# Mutating a minibinder against an Escherichia coli HAD hydrolase-like protein

The binder covers a largely hydrophobic surface of the HAD hydrolase-like protein from Escherichia coli, formed by a strand near the N-terminus, a neighbouring helix and the surrounding loops. The 70-residue minibinder pairs its third strand with that target strand and lays its first helix alongside.

Target sequence: MIFNAKGFLFDMDGTLVDSTAVVESVWRDFCAEYGLDTQAVIAYAHGRQTIDTLTHFIGAGEKTNKIAASLEEVEINTTEGVTEVKGAAALLSKLPPDSWALVTSAGRMLAENRMKAANLPLPIVMVCAEDVMTGKPSPEGYIKAALALGLEPGMRRQ

Starting binder: MIKEDAKKLLELILAAIEFAQEQNKNAIVYVDGGKYALEFDPDTSKEEIEERLEKVFKKYNDDVLIRIID

All structures and effects on binding described here are computed, not measured. Each design is built on and compared with the template, the best design so far, which is initially the starting binder.

## The strand pairing and the target's N-terminus

Design 1 has glutamine in place of Lys35 and methionine in place of Leu65. Predicted affinity is about the same, so the template stays. Neither residue at binder position 35 engages the target consistently. Met65 keeps the leucine's contacts with target Leu9 and Leu151 but leaves Gly7 as the binder shifts, suggesting that a flexible hydrophobic chain is an adequate substitute.

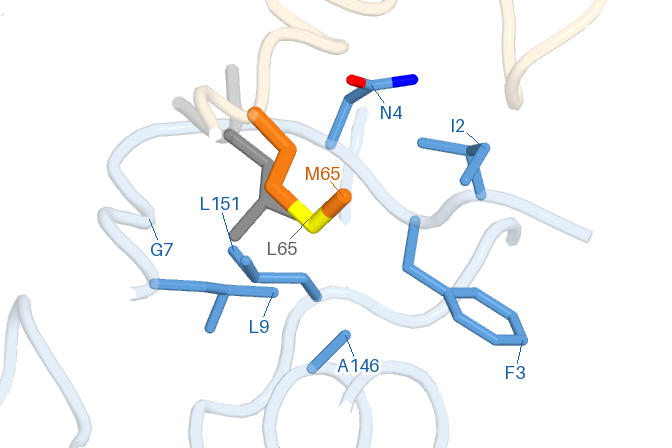
Methionine in place of Leu65 near target Gly7, Leu9 and Leu151, with the old side chain gray, the new one orange and target residues blue. Here and below, any dashes link polar atoms that lie close in one sampled model; the text goes by what most predictions agree on, which may be fewer bonds.

With serine in place of Lys25 and valine in place of Phe57, design 2 is expected to be a weaker binder. Lys25 hydrogen bonds to target Thr15 and the Gly14 backbone, and the short serine reaches neither. Val57 loses target Phe3, as do binder Ala6, Leu9 and Asn61. Either set of losses could be responsible.

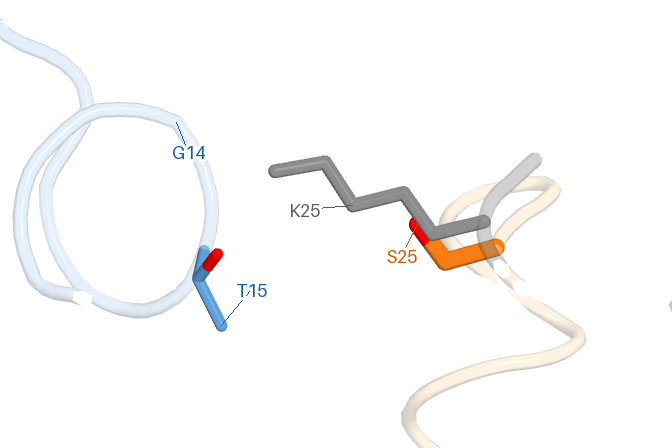
Serine in place of Lys25, beside target Gly14 and Thr15.

Design 3 puts methionine in place of both Leu9 and Leu65 of the binder, and predicted affinity is essentially unchanged. Binder Leu9 rests against target Phe3 and Ala5, whereas Met9 only grazes Ala5 and Phe8. Met65 adds target Ala146 to the leucine's contacts. The gain and losses may cancel, or each may matter little.

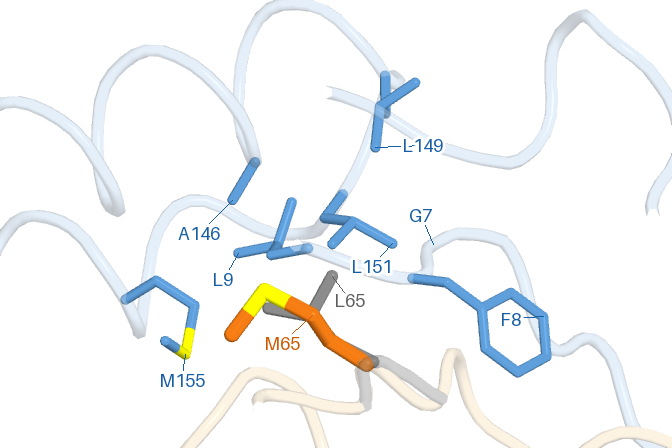
Methionine in place of Leu65, among target Gly7, Leu9, Ala146 and Leu151.

## The first helix and the rim of the interface

In design 4, valine in place of Leu12 with leucine in place of Tyr60 is predicted to weaken binding. The binder moves, and position 12 trades target Lys94 for Phe8 and Leu95. Target Phe3 loses its faint contact with binder Tyr60, along with those to Ala6, Phe57 and Asn61. Valine's shorter reach and poorer fit to helices may contribute, though its effect is not isolated.

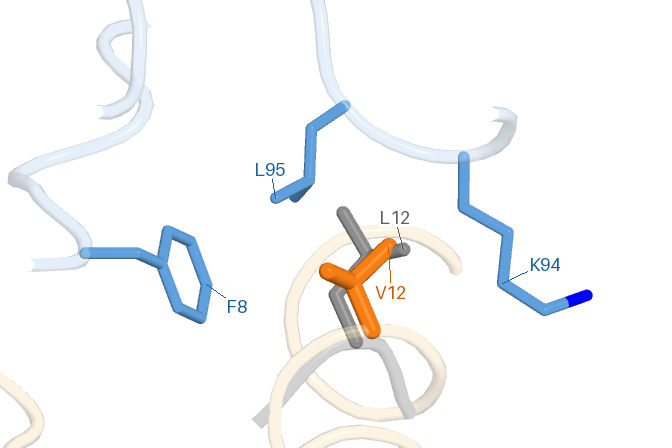
Valine in place of Leu12, with target Phe8, Lys94 and Leu95.

Design 5 carries proline in place of Phe19 and alanine in place of Leu65. Predicted affinity decreases sharply. In the template, Phe19 fills a pocket lined by target Thr15, Leu16, Val85, Gly87, Ala88 and Leu91. The variant cannot be placed reliably, so any explanation rests on chemistry: proline removes the ring and probably distorts the helix, while alanine strips hydrophobic surface from the strand.

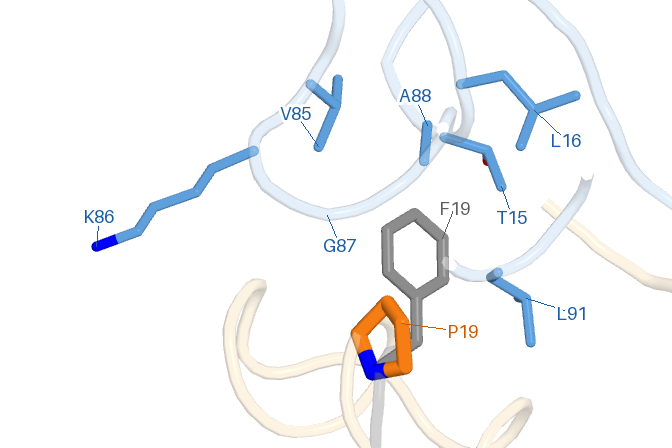
Proline in place of Phe19, overlaid on the template's pose near target Leu16, Val85 and Leu91.

Lysine in place of Ala15 and glycine in place of Ala16 give design 6, which is expected to be a weaker binder. Lys15 makes fuller contact with target Lys94 than alanine does, but Gly16 hardly reaches target Phe8 and Leu91, where the Ala16 methyl sits. Binder Asp70 also loses its hydrogen bond to target His46. Glycine plausibly leaves a gap and loosens the helix.

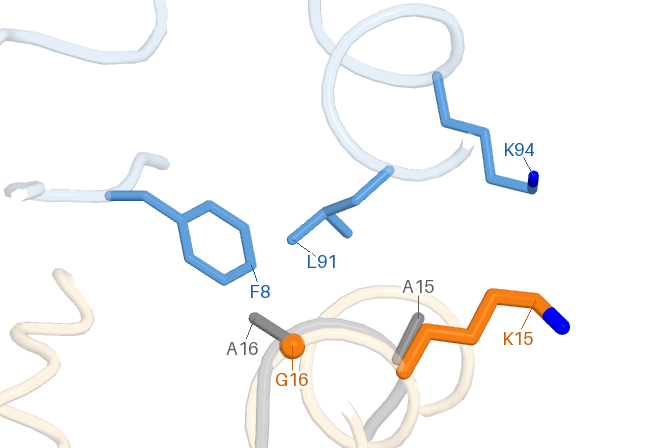
Glycine in place of Ala16 and lysine in place of Ala15, facing target Phe8, Leu91 and Lys94.

Design 7 has leucine in place of Lys35 and glutamate in place of Phe57, with little change in predicted affinity. Leu35 finds a new contact with target Arg156, and Glu57 still lies against target Phe3. An aromatic ring at binder position 57 seems dispensable, at least in this combination.

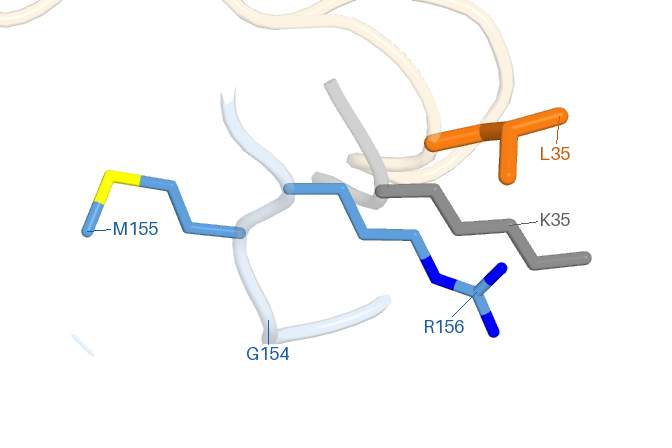
Leucine in place of Lys35, near target Gly154, Met155 and Arg156.

Design 8, with serine in place of Phe19 and methionine in place of Lys25, is expected to be a much weaker binder. No dependable bound arrangement emerges. Serine is probably too small and polar for the pocket around target Val85 and Leu91, and methionine cannot donate lysine's hydrogen bonds to target Gly14 and Thr15.

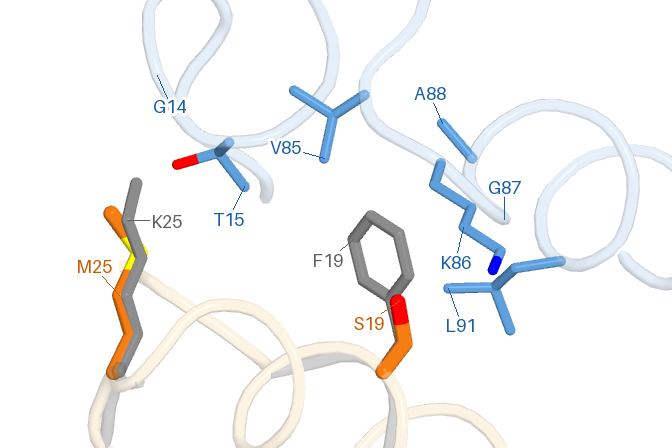
Serine in place of Phe19 and methionine in place of Lys25, overlaid on the template's pose by target Gly14, Thr15, Val85 and Leu91.

Design 9 carries asparagine in place of Gln23 and proline in place of Asn61. Predicted affinity increases, and this becomes the template. Asn23 keeps the contact with target Val85 and adds a hydrogen bond to the Lys86 backbone. Pro61 gives up target Met1 and Phe3, binder Leu12 gains target Phe8, and binder Lys25 loses its bond to target Thr15. The new hydrogen bond or a loop stiffened by proline could account for the gain.

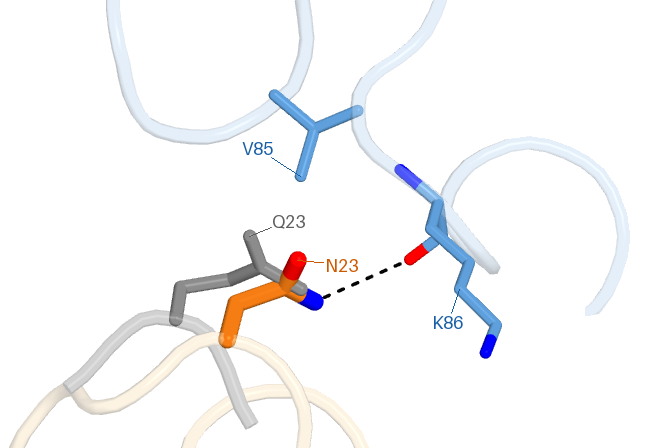
Asparagine in place of Gln23, beside target Val85 and Lys86.

## Around target Phe8, Val85 and Leu91

In design 10, isoleucine in place of Phe19 with tyrosine in place of Arg67 is predicted to weaken binding. Ile19 touches target Thr15, Gly87 and Leu91 but misses Leu16, Val85 and Ala88, which the ring reaches. The binder shifts, and its Asn23 loses the bond to target Lys86. Tyr67 keeps target Tyr142 and adds Leu9 and Met155, apparently without making up for the emptier pocket.

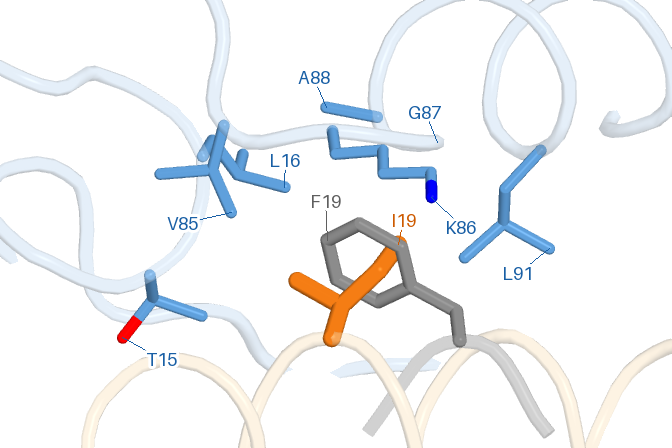
Isoleucine in place of Phe19, among target Thr15, Leu16, Val85, Gly87 and Leu91.

With valine in place of Ala16 and aspartate in place of Asn23, predicted affinity decreases for design 11. Val16 reaches target Phe10 as well as Phe8 and Leu91, while Asp23 only brushes target Gly14 and Val85 and loses the Lys86 bond. Aspartate's side chain lacks asparagine's hydrogen bond donor, which may explain this, although valine could also crowd the interface.

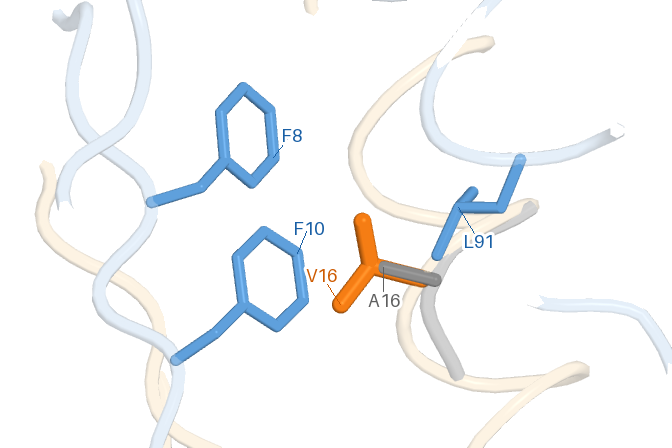
Valine in place of Ala16, against target Phe8, Phe10 and Leu91.

Design 12 has valine in place of Phe19 and asparagine in place of Asp70, and is expected to be a far weaker binder. Val19 retains only target Gly87 and Leu91. Asn70 trades a hydrogen bond with target His46 for bonds to Thr15 and the Asp13 backbone, but the binder moves and loses its bonds to target Gly7, Gly14 and Lys86. The Phe19 ring may help hold the whole binder in position.

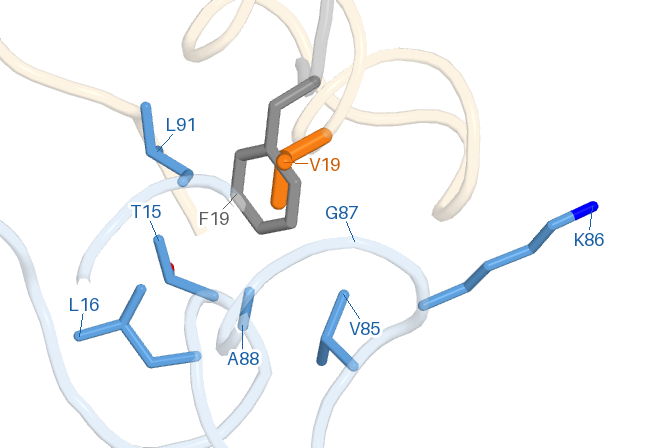
Valine in place of Phe19, with target Leu16, Val85, Gly87 and Leu91.

Threonine in place of Leu12 and glutamine in place of Asn23 make design 13, whose predicted affinity decreases. Leu12 spans target Phe8, Lys94 and Leu95, whereas Thr12 reaches only Phe8. Gln23 preserves both the target Val85 contact and the Lys86 hydrogen bond here, so the smaller, more polar threonine is the likelier cause.

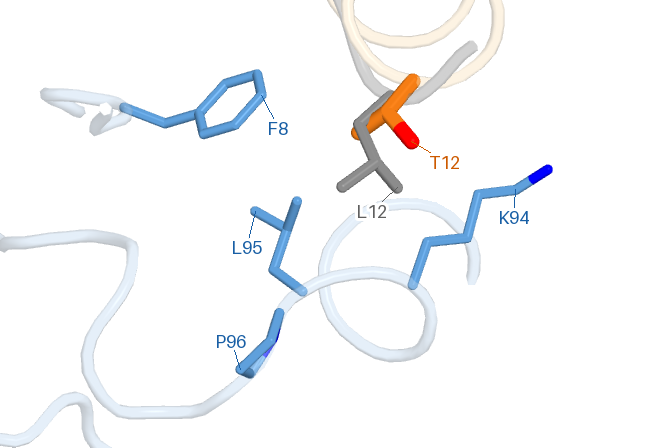
Threonine in place of Leu12, near target Phe8, Lys94 and Leu95.

## The third strand and the end of the first helix

Design 14 combines aspartate in place of Asn23 with proline in place of Val64, which is predicted to weaken binding greatly. Its position on the target is uncertain. In the template, Val64 forms a backbone hydrogen bond with target Gly7. Proline has no amide hydrogen and fits strands poorly, so it probably disrupts the pairing, on top of any cost from aspartate near target Lys86.

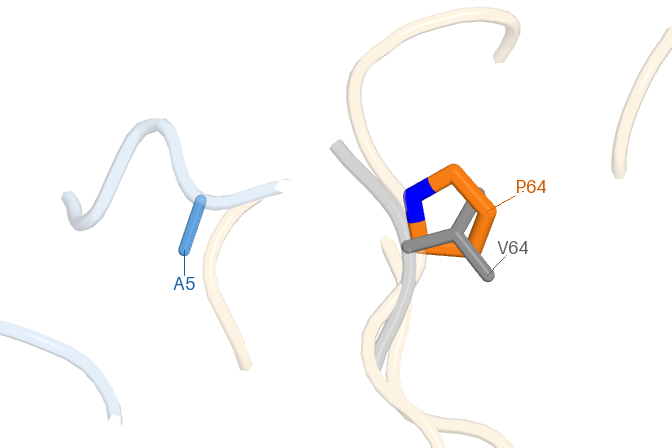
Proline in place of Val64, near target Ala5.

Design 15 has arginine in place of Asn23 and histidine in place of Lys35. Predicted affinity decreases steeply. Arg23 still meets target Val85 but makes no bond to Lys86, and binder Lys25 loses its bond to target Gly14. His35 only skims target Gly154. Arginine may be too bulky beside these loops, though the contacts do not fully explain so large a drop.

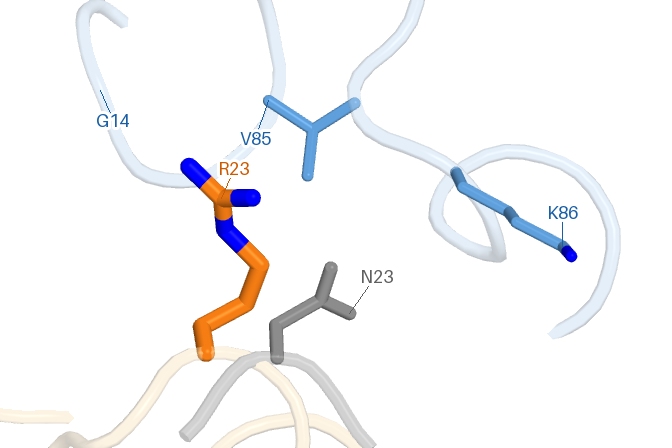
Arginine in place of Asn23, with target Gly14, Val85 and Lys86.

With isoleucine in place of Gly33 and threonine in place of Ile68, design 16 is expected to be a much weaker binder. Ile33 lacks glycine's backbone hydrogen bond to target Gly154, and Thr68 keeps target Phe10 but loses Thr15. The binder also shifts, bringing its Asp70 close to target Asp11. The lost bond, reduced hydrophobic contact and repulsion between negative charges may all contribute.

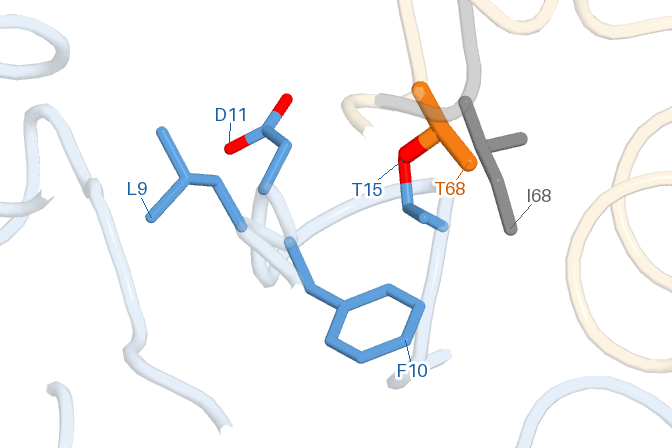
Threonine in place of Ile68, beside target Phe10, Asp11 and Thr15.

Design 17 puts methionine in place of Leu12 and tryptophan in place of Leu65, and predicted affinity decreases. Met12 keeps target Phe8 and Leu95 but exchanges Lys94 for Pro96. Trp65 meets target Gly7, Leu9 and Leu151 just as leucine does, so its bulk brings no new partner. These modest differences leave the cause unclear.

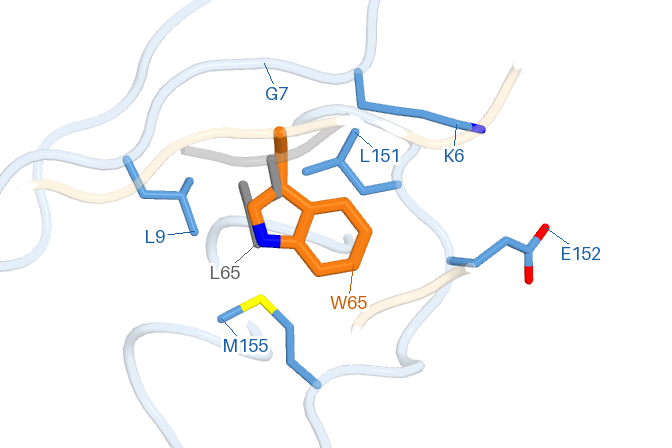
Tryptophan in place of Leu65, near target Gly7, Leu9 and Leu151.

In design 18, glutamate in place of Ala37 with serine in place of Asp62 is predicted to strengthen binding, and both mutations pass into the template. Position 37 has no lasting target contact before or after, and Ser62, like the aspartate, only grazes target Ala5. The benefit may be indirect: binder Asp63 now rests on target Ala5, and binder Val64 gains a backbone hydrogen bond to it, extending the strand pairing.

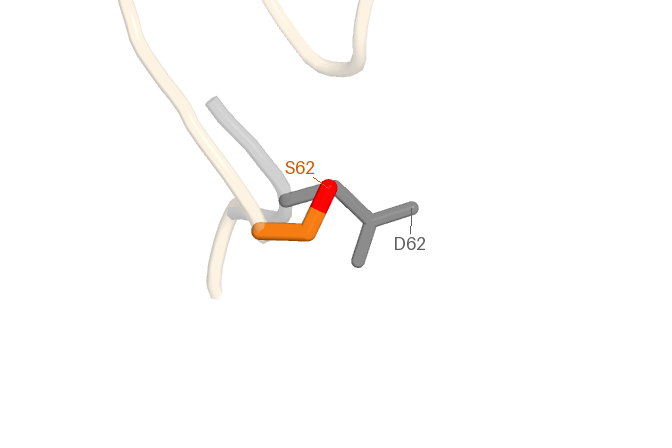
Serine in place of Asp62, with no target residue close enough to be drawn.

Design 19 carries leucine in place of Phe57 and phenylalanine in place of Ile66. It is expected to be a stronger binder and becomes the template. Neither residue at position 57 holds a target contact in this background. Phe66 keeps the backbone bonds to target Gly7 and Leu9 and the contact with Phe8, and it also reaches Phe10. Aromatic packing is a plausible reason, although neither mutation is tested alone.

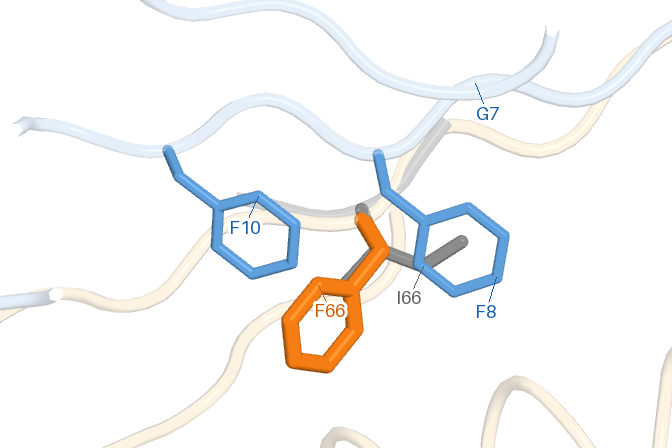
Phenylalanine in place of Ile66, with target Gly7, Phe8 and Phe10.

## The whole interface

Design 19 is the best overall, with a confidently modelled interface and a predicted affinity far above that of the starting binder. It carries the mutations to Asn23, Glu37, Leu57, Pro61, Ser62 and Phe66.

Final binder: MIKEDAKKLLELILAAIEFAQENNKNAIVYVDGGKYELEFDPDTSKEEIEERLEKVLKKYPSDVLFRIID

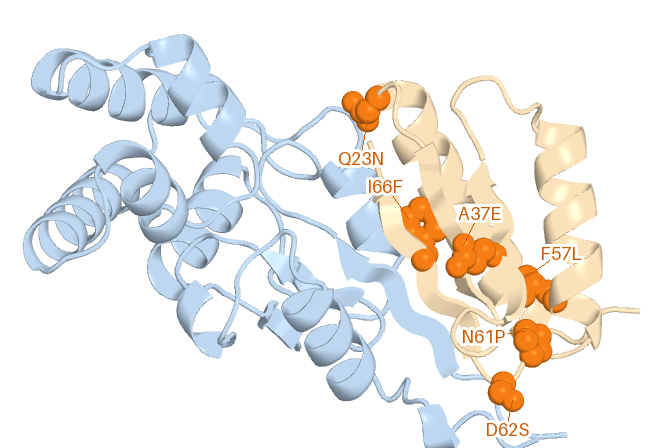
The final complex, with the target pale blue, the binder pale orange and side chains that differ from the start as orange spheres.

The predictions favor a binder that pairs a strand with target Ala5, Gly7 and Leu9 and covers the hydrophobic surface on both sides. Because the mutations come in pairs, preferences at single positions are inferences. Along the binder's strand, these are valine at 64, phenylalanine at 66 against target Phe8 and Phe10, and isoleucine at 68 against target Phe10 and Thr15. On the opposite face, leucine or methionine at 65 covers target Leu9 and Leu151.

On the first helix, the most consistent preference is for Phe19 in the pocket between target Leu16, Val85 and Leu91, since every design replacing it has lower predicted affinity. The predictions also favor leucine at 12, a compact alanine at 16, a neutral amide at 23 for the target Lys86 backbone, and lysine at 25 for the target Gly14 backbone. Binder positions 35 and 57 appear more permissive.

The changes to avoid, by the same predictions, are proline within the first helix or pairing strand, glycine at 16, smaller side chains at 12 or 19, a charge at 23, tryptophan at 65 and a polar residue at 68.